# Fitting a nanobody to a charged helical face of PqqD

How do you grip a protein surface where long, charged side chains sit right beside hydrophobic ones? Covering the nonpolar parts is favorable, but burying a charge without a partner is costly. That is the problem posed by this mostly helical site on coenzyme PQQ synthesis protein D (PqqD) from Pseudonocardiaceae.

Target sequence: MSTEQATRIAVGPIRAVNENEYVATVDGGEHRVLLPHWLLAKLVAREYCQDELDGPRAVEAAVRALVEVHPGRPLPDVIEVDRLVRAEHDYLDHLASRLCRH

Starting nanobody: QVQLQESGGGLEQAGDSLRLSCAASGLTSNIVLAGWFRQAPGKEREFVAYINVSSGRTYYTNSVKGRFTISRDNAKNTVYLQMNSLKPEDTAVYYCARESTYYRSGSFPGFDYWGQGTQVTVSS

Predicted complex (target, then binder):
Amino acid sequence: MSTEQATRIAVGPIRAVNENEYVATVDGGEHRVLLPHWLLAKLVAREYCQDELDGPRAVEAAVRALVEVHPGRPLPDVIEVDRLVRAEHDYLDHLASRLCRH
Amino acid sequence: QVQLQESGGGLEQAGDSLRLSCAASGLTSNIVLAGWFRQAPGKEREFVAYINVSSGRTYYTNSVKGRFTISRDNAKNTVYLQMNSLKPEDTAVYYCARESTYYRSGSFPGFDYWGQGTQVTVSS
Repeated sequence: MSTEQATRIAVGPIRAVNENEYVATVDGGEHRVLLPHWLLAKLVAREYCQDELDGPRAVEAAVRALVEVHPGRPLPDVIEVDRLVRAEHDYLDHLASRLCRH
Repeated sequence: QVQLQESGGGLEQAGDSLRLSCAASGLTSNIVLAGWFRQAPGKEREFVAYINVSSGRTYYTNSVKGRFTISRDNAKNTVYLQMNSLKPEDTAVYYCARESTYYRSGSFPGFDYWGQGTQVTVSS
């Protein structure tokens, strides 16, 4: 159910503001995504992913994971991935699954 | 329980090299990720490098790419940070850290084990 909704949203284009911050278009609206480089590197390293660090791909995964854990809620204007990983128990599992297991 | 001991810090000139070591002792099975962090006065602790000790894959913060190399010696349970082309902005206390494989752990994104730190000072 929530996975189906997360798959249906249109994510993109995504552009980097700097190595720790992105702007993602989601269903026509712009959202700031705060994804620190240290967190991206750790997620990739801990999950044994062989892929090069890919900020835009990780941002898409972060957005879709948020839709999965909070279905039916509007996406916030600012998506703080560090805070979500710390505060939302299920969010890390969903994010990691989309980053490394596709 | 794992204990980490850093060594190799010191005073260097800009352009010089320095090698830090981090020896681990205790029960170290399931230790997958090792890293180096640093903290300069008045700044937050920042990520420097990670190594997956099983695969040997390495990851670096952008400011040290091409100058620093993290490596491992699994037989000695030791991780190294080779720091080349040192700059005054590399001045910091350097900490090693290790994490077991707690994919769904409540301790993410932190590390489970930390050393006491070693001072690196680079003068111009």

Nothing here is measured: all structures and binding effects are computational predictions. Numbering runs sequentially along each chain, without an antibody scheme. Every change is in the binder and is made on the running best, initially the starting nanobody.

## 1. Y102->W and R104->K

In CDR3, Y102 rests against target R46, and R104 forms a salt bridge with target D93. Predicted binding is essentially unchanged, so the starting design stays. Neither new residue keeps a steady contact, while binder F47 picks up target H37. The original contacts may contribute little, or the gain may offset their loss.

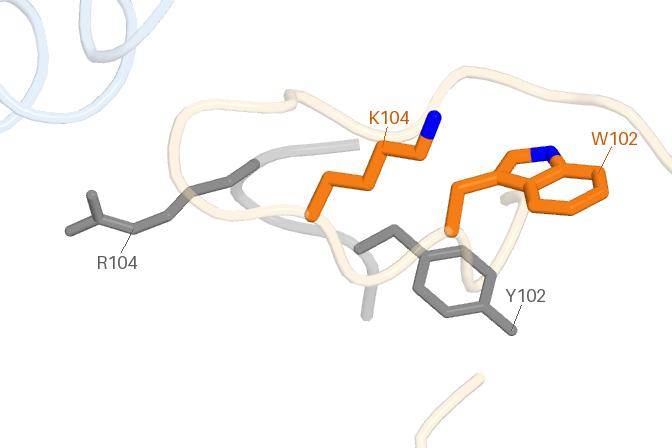
Y102->W and R104->K, with the old binder overlaid on the new pose, old side chains gray and new ones orange; target residues, blue in these close-ups, are too distant to appear. Only one of the repeated predictions is pictured each time, with dashes for its possible hydrogen bonds; a bond that most other predictions lack is treated as absent in the text.

## 2. N52->G and G110->T

N52 in CDR2 hydrogen-bonds to the backbone of target A45, and the backbone of G110 bonds to target K42. This mutant scores below the running best. It has no reliable modelled pose, so contacts cannot tell us which change matters.

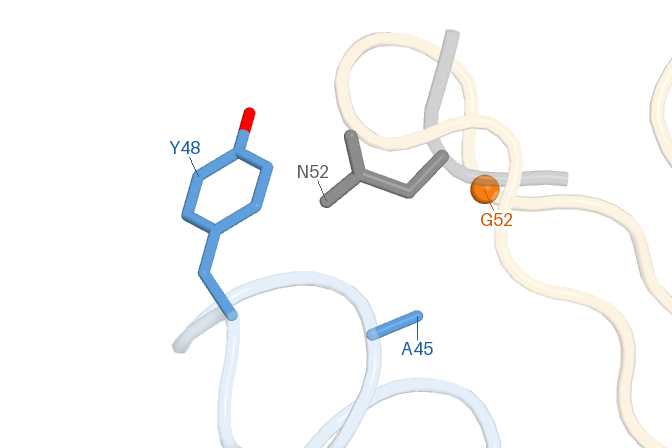
N52->G beside target A45 and Y48.

## 3. N52->Y, S100->Q and F111->Y

N52 again gives up its amide, which bonds to target A45. S100 has no stable contact, and F111 leans on target K42. The combination is predicted to diminish binding. Its placement is uncertain, and crowding by the larger side chains is only a guess.

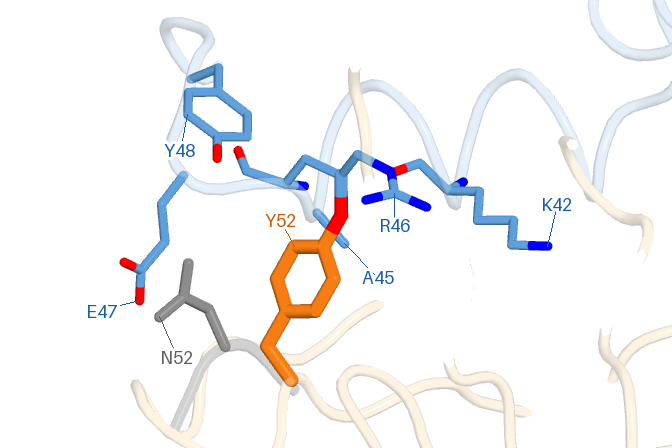
N52->Y with target K42, A45, R46, E47 and Y48.

## 4. V53->A and F108->Y

V53 has no lasting target contact, whereas F108 nestles among target L39, K42, R46, V85 and L92. The mutant comes out ahead in the prediction and becomes the running best. Y108 keeps those partners except L39, and A53 stays off the target. Binder F47, S55 and R104 gain contacts with target H37, Y48 and L92, respectively. A small shift in fit may explain the gain, but neither change can be credited alone.

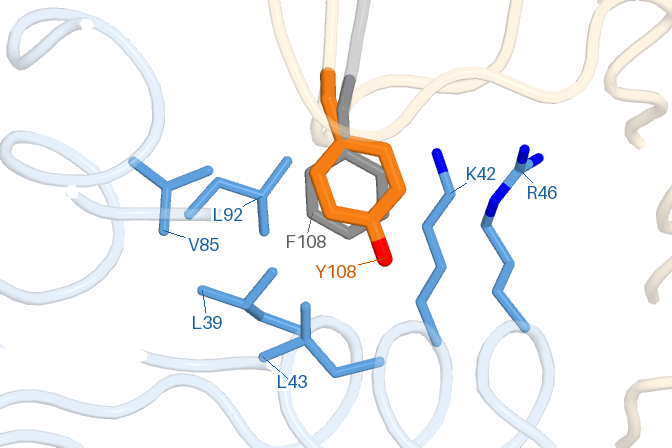
F108->Y among target L39, K42, L43, R46, V85 and L92.

## 5. E99->D

E99 in CDR3 forms salt bridges with target K42 and R46 and also lies against R46. Shortening it is predicted to boost binding, and D99 is carried forward. Both salt bridges survive. Aspartate has one fewer methylene, so it probably holds the charge in place with less flexibility to lose on binding.

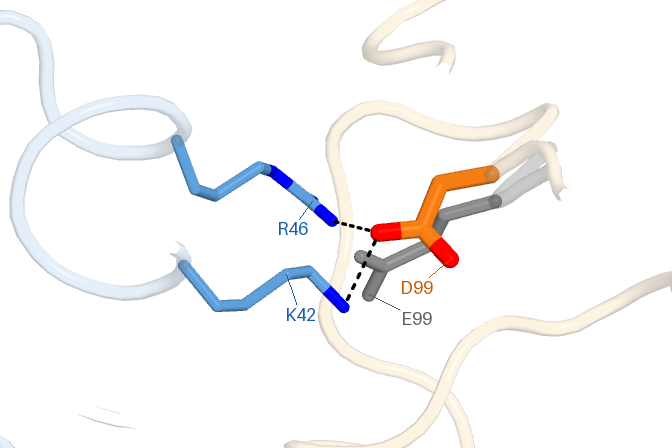
E99->D next to target K42 and R46.

## 6. S107->T

S107 only grazes target R86. The threonine mutant is predicted to bind more weakly. T107 makes no steady contact, and binder R104 loses target L92 and its salt bridge to D93, although binder Y103 gains L92. The added branch may reshape CDR3 and displace its neighbors.

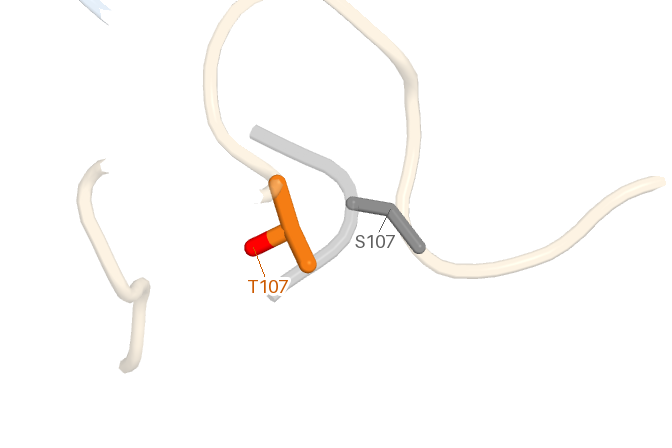
S107->T, with no target residue near enough to draw.

## 7. N52->A

This time N52, with its hydrogen bond to the target A45 backbone, changes alone. The mutant scores far below the running best. Alanine scarcely reaches A45, and binder P109 loses target L39. A methyl group cannot hydrogen-bond, so a well-placed polar anchor seems to have been lost.

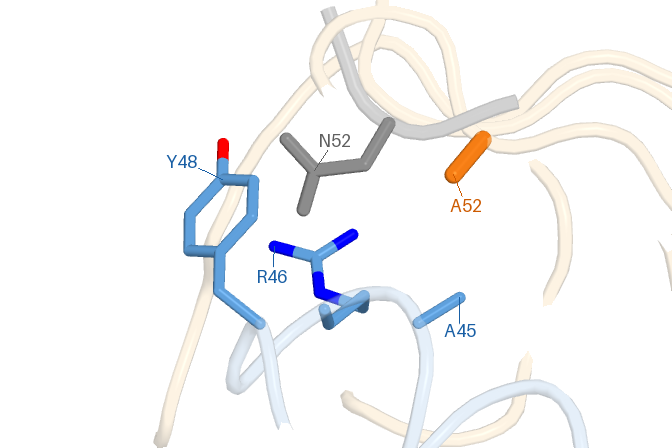
N52->A near target A45, R46 and Y48.

## 8. R57->S, S107->T and Y108->F

R57 pairs with target D51, S107 brushes target R86, and Y108 now sits against target L43, V85 and L92. The mutant comes out behind in the prediction. S57 just skims target Y48, T107 has no steady partner, and F108 contacts target L39, K42, L43, R46 and L92. Binder R104 loses L92. Since S107->T is unfavorable alone, it is a plausible contributor.

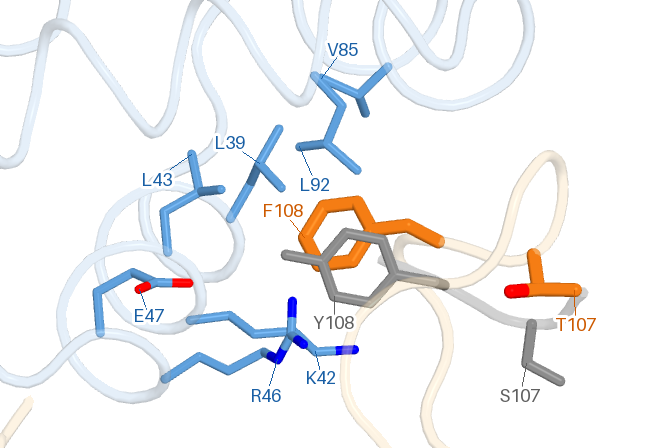
Y108->F and S107->T with target L39, K42, L43, R46, E47, V85 and L92.

## 9. R57->S, Y108->F and F111->D

R57 starts from its salt bridge with target D51, Y108 from target L43, V85 and L92, and F111 from target K42. This set is predicted to bind more tightly, and all three changes enter the running best.

S57 lightly touches target Y48, and F108 covers target L39, V85 and L92. D111 has no steady contact, but binder D112 now pairs with target K42, and binder T61 hydrogen-bonds to target H37. Some contacts go, including binder Y50's bond to the target W38 backbone. Extra negative charge near K42 may help, though the comparison with mutant 8 does not isolate F111->D, because position 107 also differs.

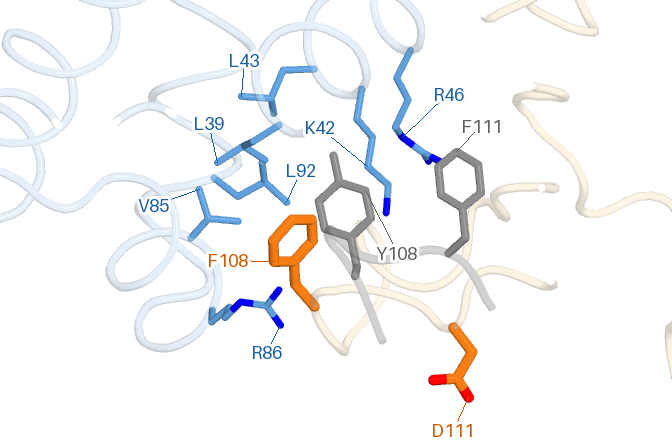
Y108->F and F111->D with target L39, K42, L43, R46, V85, R86 and L92.

## 10. L33->R, Y103->F and P109->S

L33 in CDR1 lies across target K42, A45 and R46. Y103 contacts target R46 and L92, and P109 meets target R86. Together the changes are predicted to diminish binding sharply. No dependable pose emerges. Arginine beside two positive target residues is a reasonable suspect, but is not tested alone.

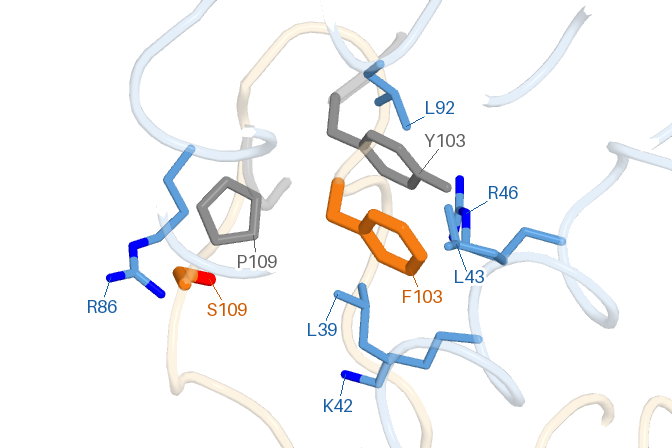
Y103->F and P109->S with target L39, K42, L43, R46, R86 and L92.

## 11. Y103->R, P109->D and D112->N

Y103 rests on target R46 and L92, P109 touches target R86, and D112 pairs with target K42. The mutant scores about level with the running best and is not kept. R103 has no steady contact, D109 meets target W38, and N112 hydrogen-bonds to K42. Binder F108 adds W38 and a backbone bond to K42, so gains may balance losses.

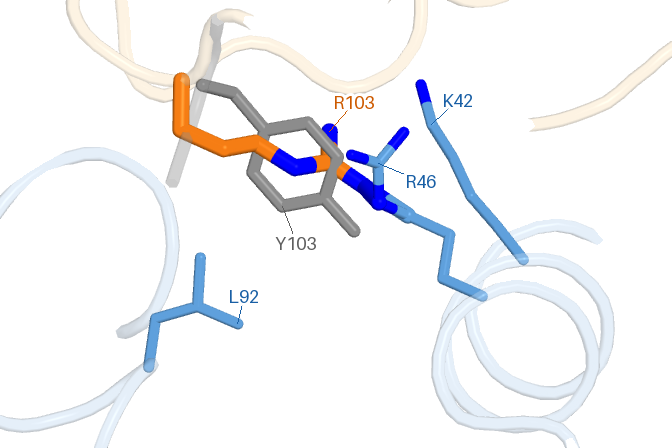
Y103->R with target K42, R46 and L92.

## 12. V32->S, L33->F and Y103->A

All three original residues touch target R46, with L33 also reaching K42 and A45, and Y103 reaching L92. The mutant falls far behind in the prediction. Its binding geometry is unresolved, but disturbing so much of the nonpolar cover around R46 could be the cause.

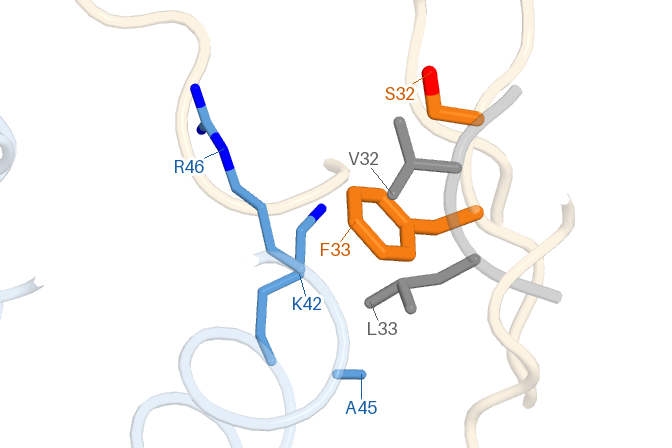
L33->F and V32->S with target K42, A45 and R46.

## 13. N52->K

N52 bonds to the target A45 backbone and now also rests on target Y48. With lysine, the nanobody is predicted to bind much more weakly. Yet K52 keeps both interactions and adds a salt bridge to target D51. Nearby, binder Y50 loses target A45, S55 loses Y48, and Y59 loses its bond to the Q50 backbone. Taken with the alanine result, this suggests the position needs a hydrogen bond from a side chain compact enough to leave its neighbors seated.

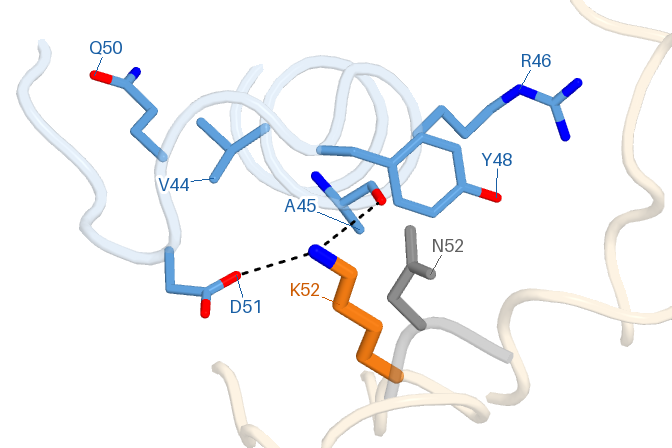
N52->K with target V44, A45, R46, Y48, Q50 and D51.

## 14. S57->Y

S57 makes only glancing contact with target Y48. Tyrosine here scores well below the running best. The ring merely brushes target V44, A45 and E52, while binder Y59 loses its bond to the target Q50 backbone. Long, flexible arginine is accommodated here in earlier designs, so the rigid ring may be the difficulty.

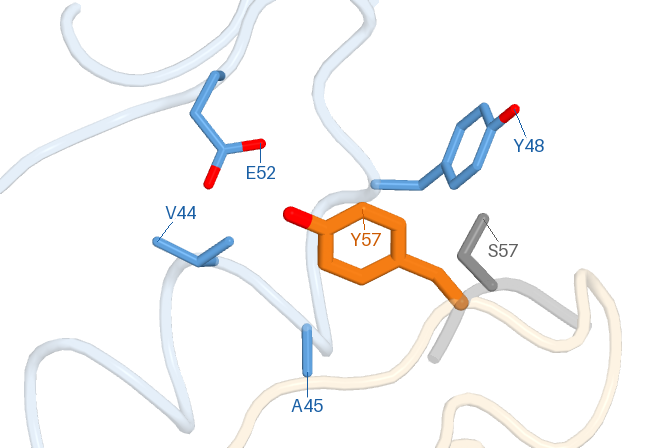
S57->Y with target V44, A45, Y48 and E52.

## 15. D99->G

D99 lies against target K42 and forms salt bridges with both K42 and R46. Removing its side chain is predicted to diminish binding. G99 has no steady contact, binder V32 loses target R46, and binder N52 loses target Y48. The carboxylate likely both balances the positive charges and steadies nearby packing.

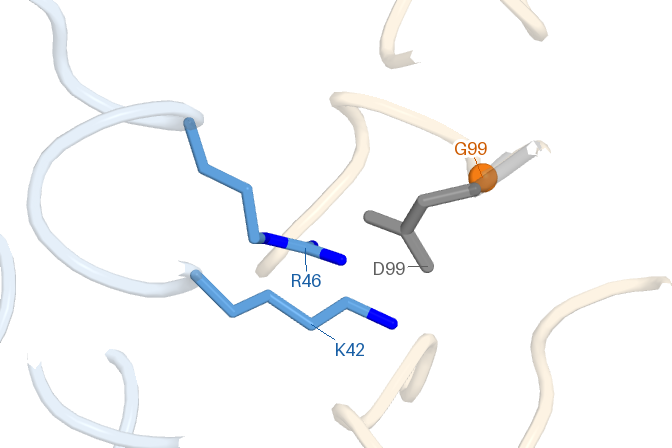
D99->G beside target K42 and R46.

## 16. Y50->F, S100->L and F108->P

Y50 covers target A41, K42 and A45, S100 has no steady partner, and F108 fills the patch of target L39, V85 and L92. The prediction puts this mutant far behind. F50 keeps the same partners, but neither L100 nor P108 holds a contact, and binder T61 loses its bond to target H37. Vacating the hydrophobic patch is the likeliest explanation, though it is not isolated.

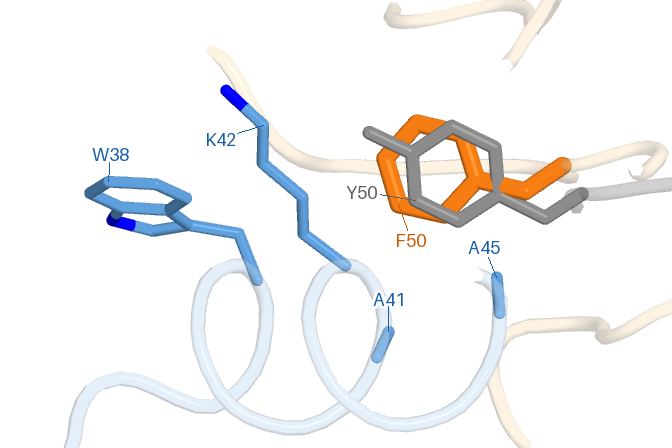
Y50->F with target W38, A41, K42 and A45.

## 17. S55->D, S57->F and F108->M

S55 sits against target Y48, which S57 also grazes, and F108 contacts target L39, V85 and L92. Much weaker binding is predicted. With no trustworthy pose, the cause is unclear, although another ring at 57 echoes mutant 14.

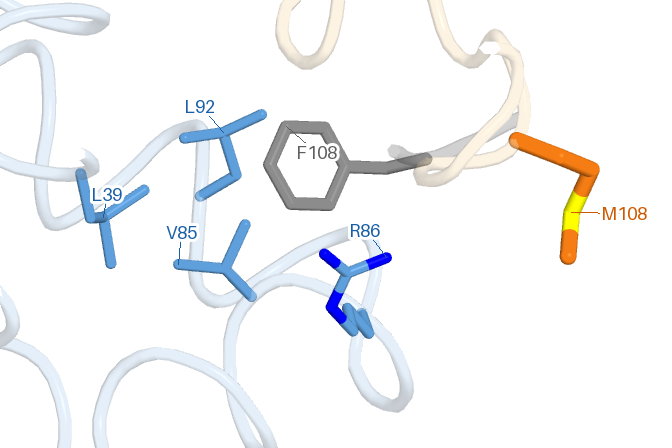
F108->M with target L39, V85, R86 and L92.

## 18. Y50->N and Y103->F

Y50 spans target A41, K42 and A45, while Y103 spans target R46 and L92. The pair scores far below the running best, and the complex cannot be modelled with confidence. Losing the broad ring at 50 may matter, but Y103->F also occurs in mutant 10, so neither change is cleared.

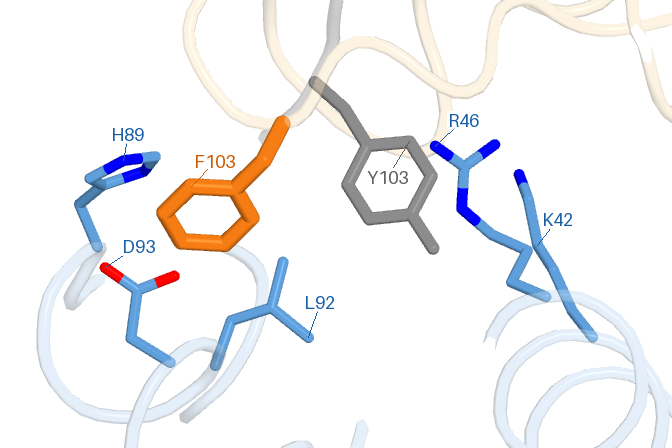
Y103->F, overlaid on the earlier design's pose, with target K42, R46, H89, L92 and D93.

## 19. Y59->F and T101->E

Y59 contacts target V44, A45 and L53 and hydrogen-bonds to the Q50 backbone, while T101 hardly reaches target R46. These changes are predicted to diminish binding greatly. F59 keeps the packing but lacks the hydroxyl for that bond. E101 makes a backbone hydrogen bond to R46 without a salt bridge, and binder T61 loses target H37. The missing hydroxyl may be costly, but the glutamate could contribute too.

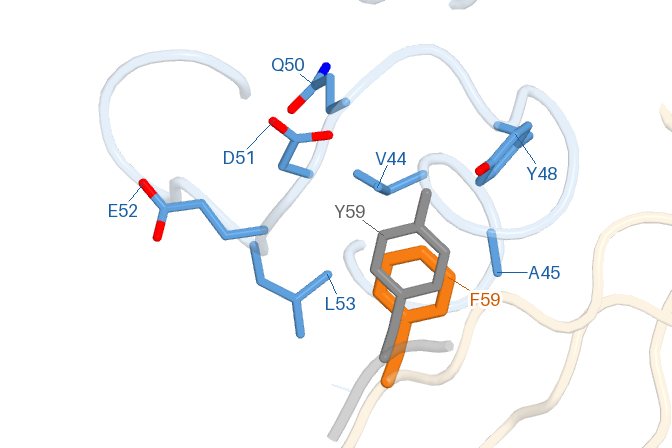
Y59->F with target V44, A45, Y48, Q50, D51, E52 and L53.

## What this target wants from a binder

The overall best is mutant 9, which carries V53->A, R57->S, E99->D and F111->D, with position 108 back to phenylalanine. It scores far above the starting nanobody, and its predicted interface is moderately confident.

Final nanobody: QVQLQESGGGLEQAGDSLRLSCAASGLTSNIVLAGWFRQAPGKEREFVAYINASSGSTYYTNSVKGRFTISRDNAKNTVYLQMNSLKPEDTAVYYCARDSTYYRSGSFPGDDYWGQGTQVTVSS

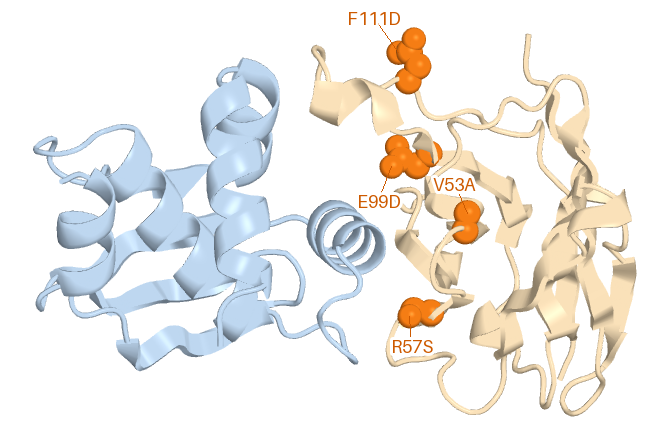
The final complex, with the target pale blue, the binder pale orange and side chains that differ from the start as orange spheres.

The predictions favor negative charge facing target K42 and R46. At binder 99, aspartate beats both glutamate and glycine. Binder D112 also pairs with K42, although asparagine is tolerated there alongside other changes.

Around target A45 and Y48, they favor a compact hydrogen-bonding side chain, with N52 preferred to every replacement tried. Less certainly, since the evidence comes from combined changes, they favor nonpolar cover from binder V32 and L33, tyrosines at 50 and 59 along the target helix, and an aromatic ring at 108 against target V85 and L92.

The changes to avoid, on these predictions, are shrinking or lengthening N52, placing a ring at 57, branching at 107 and removing the acid at 99. A new salt bridge or a larger side chain is a poor trade if it unseats the contacts around it.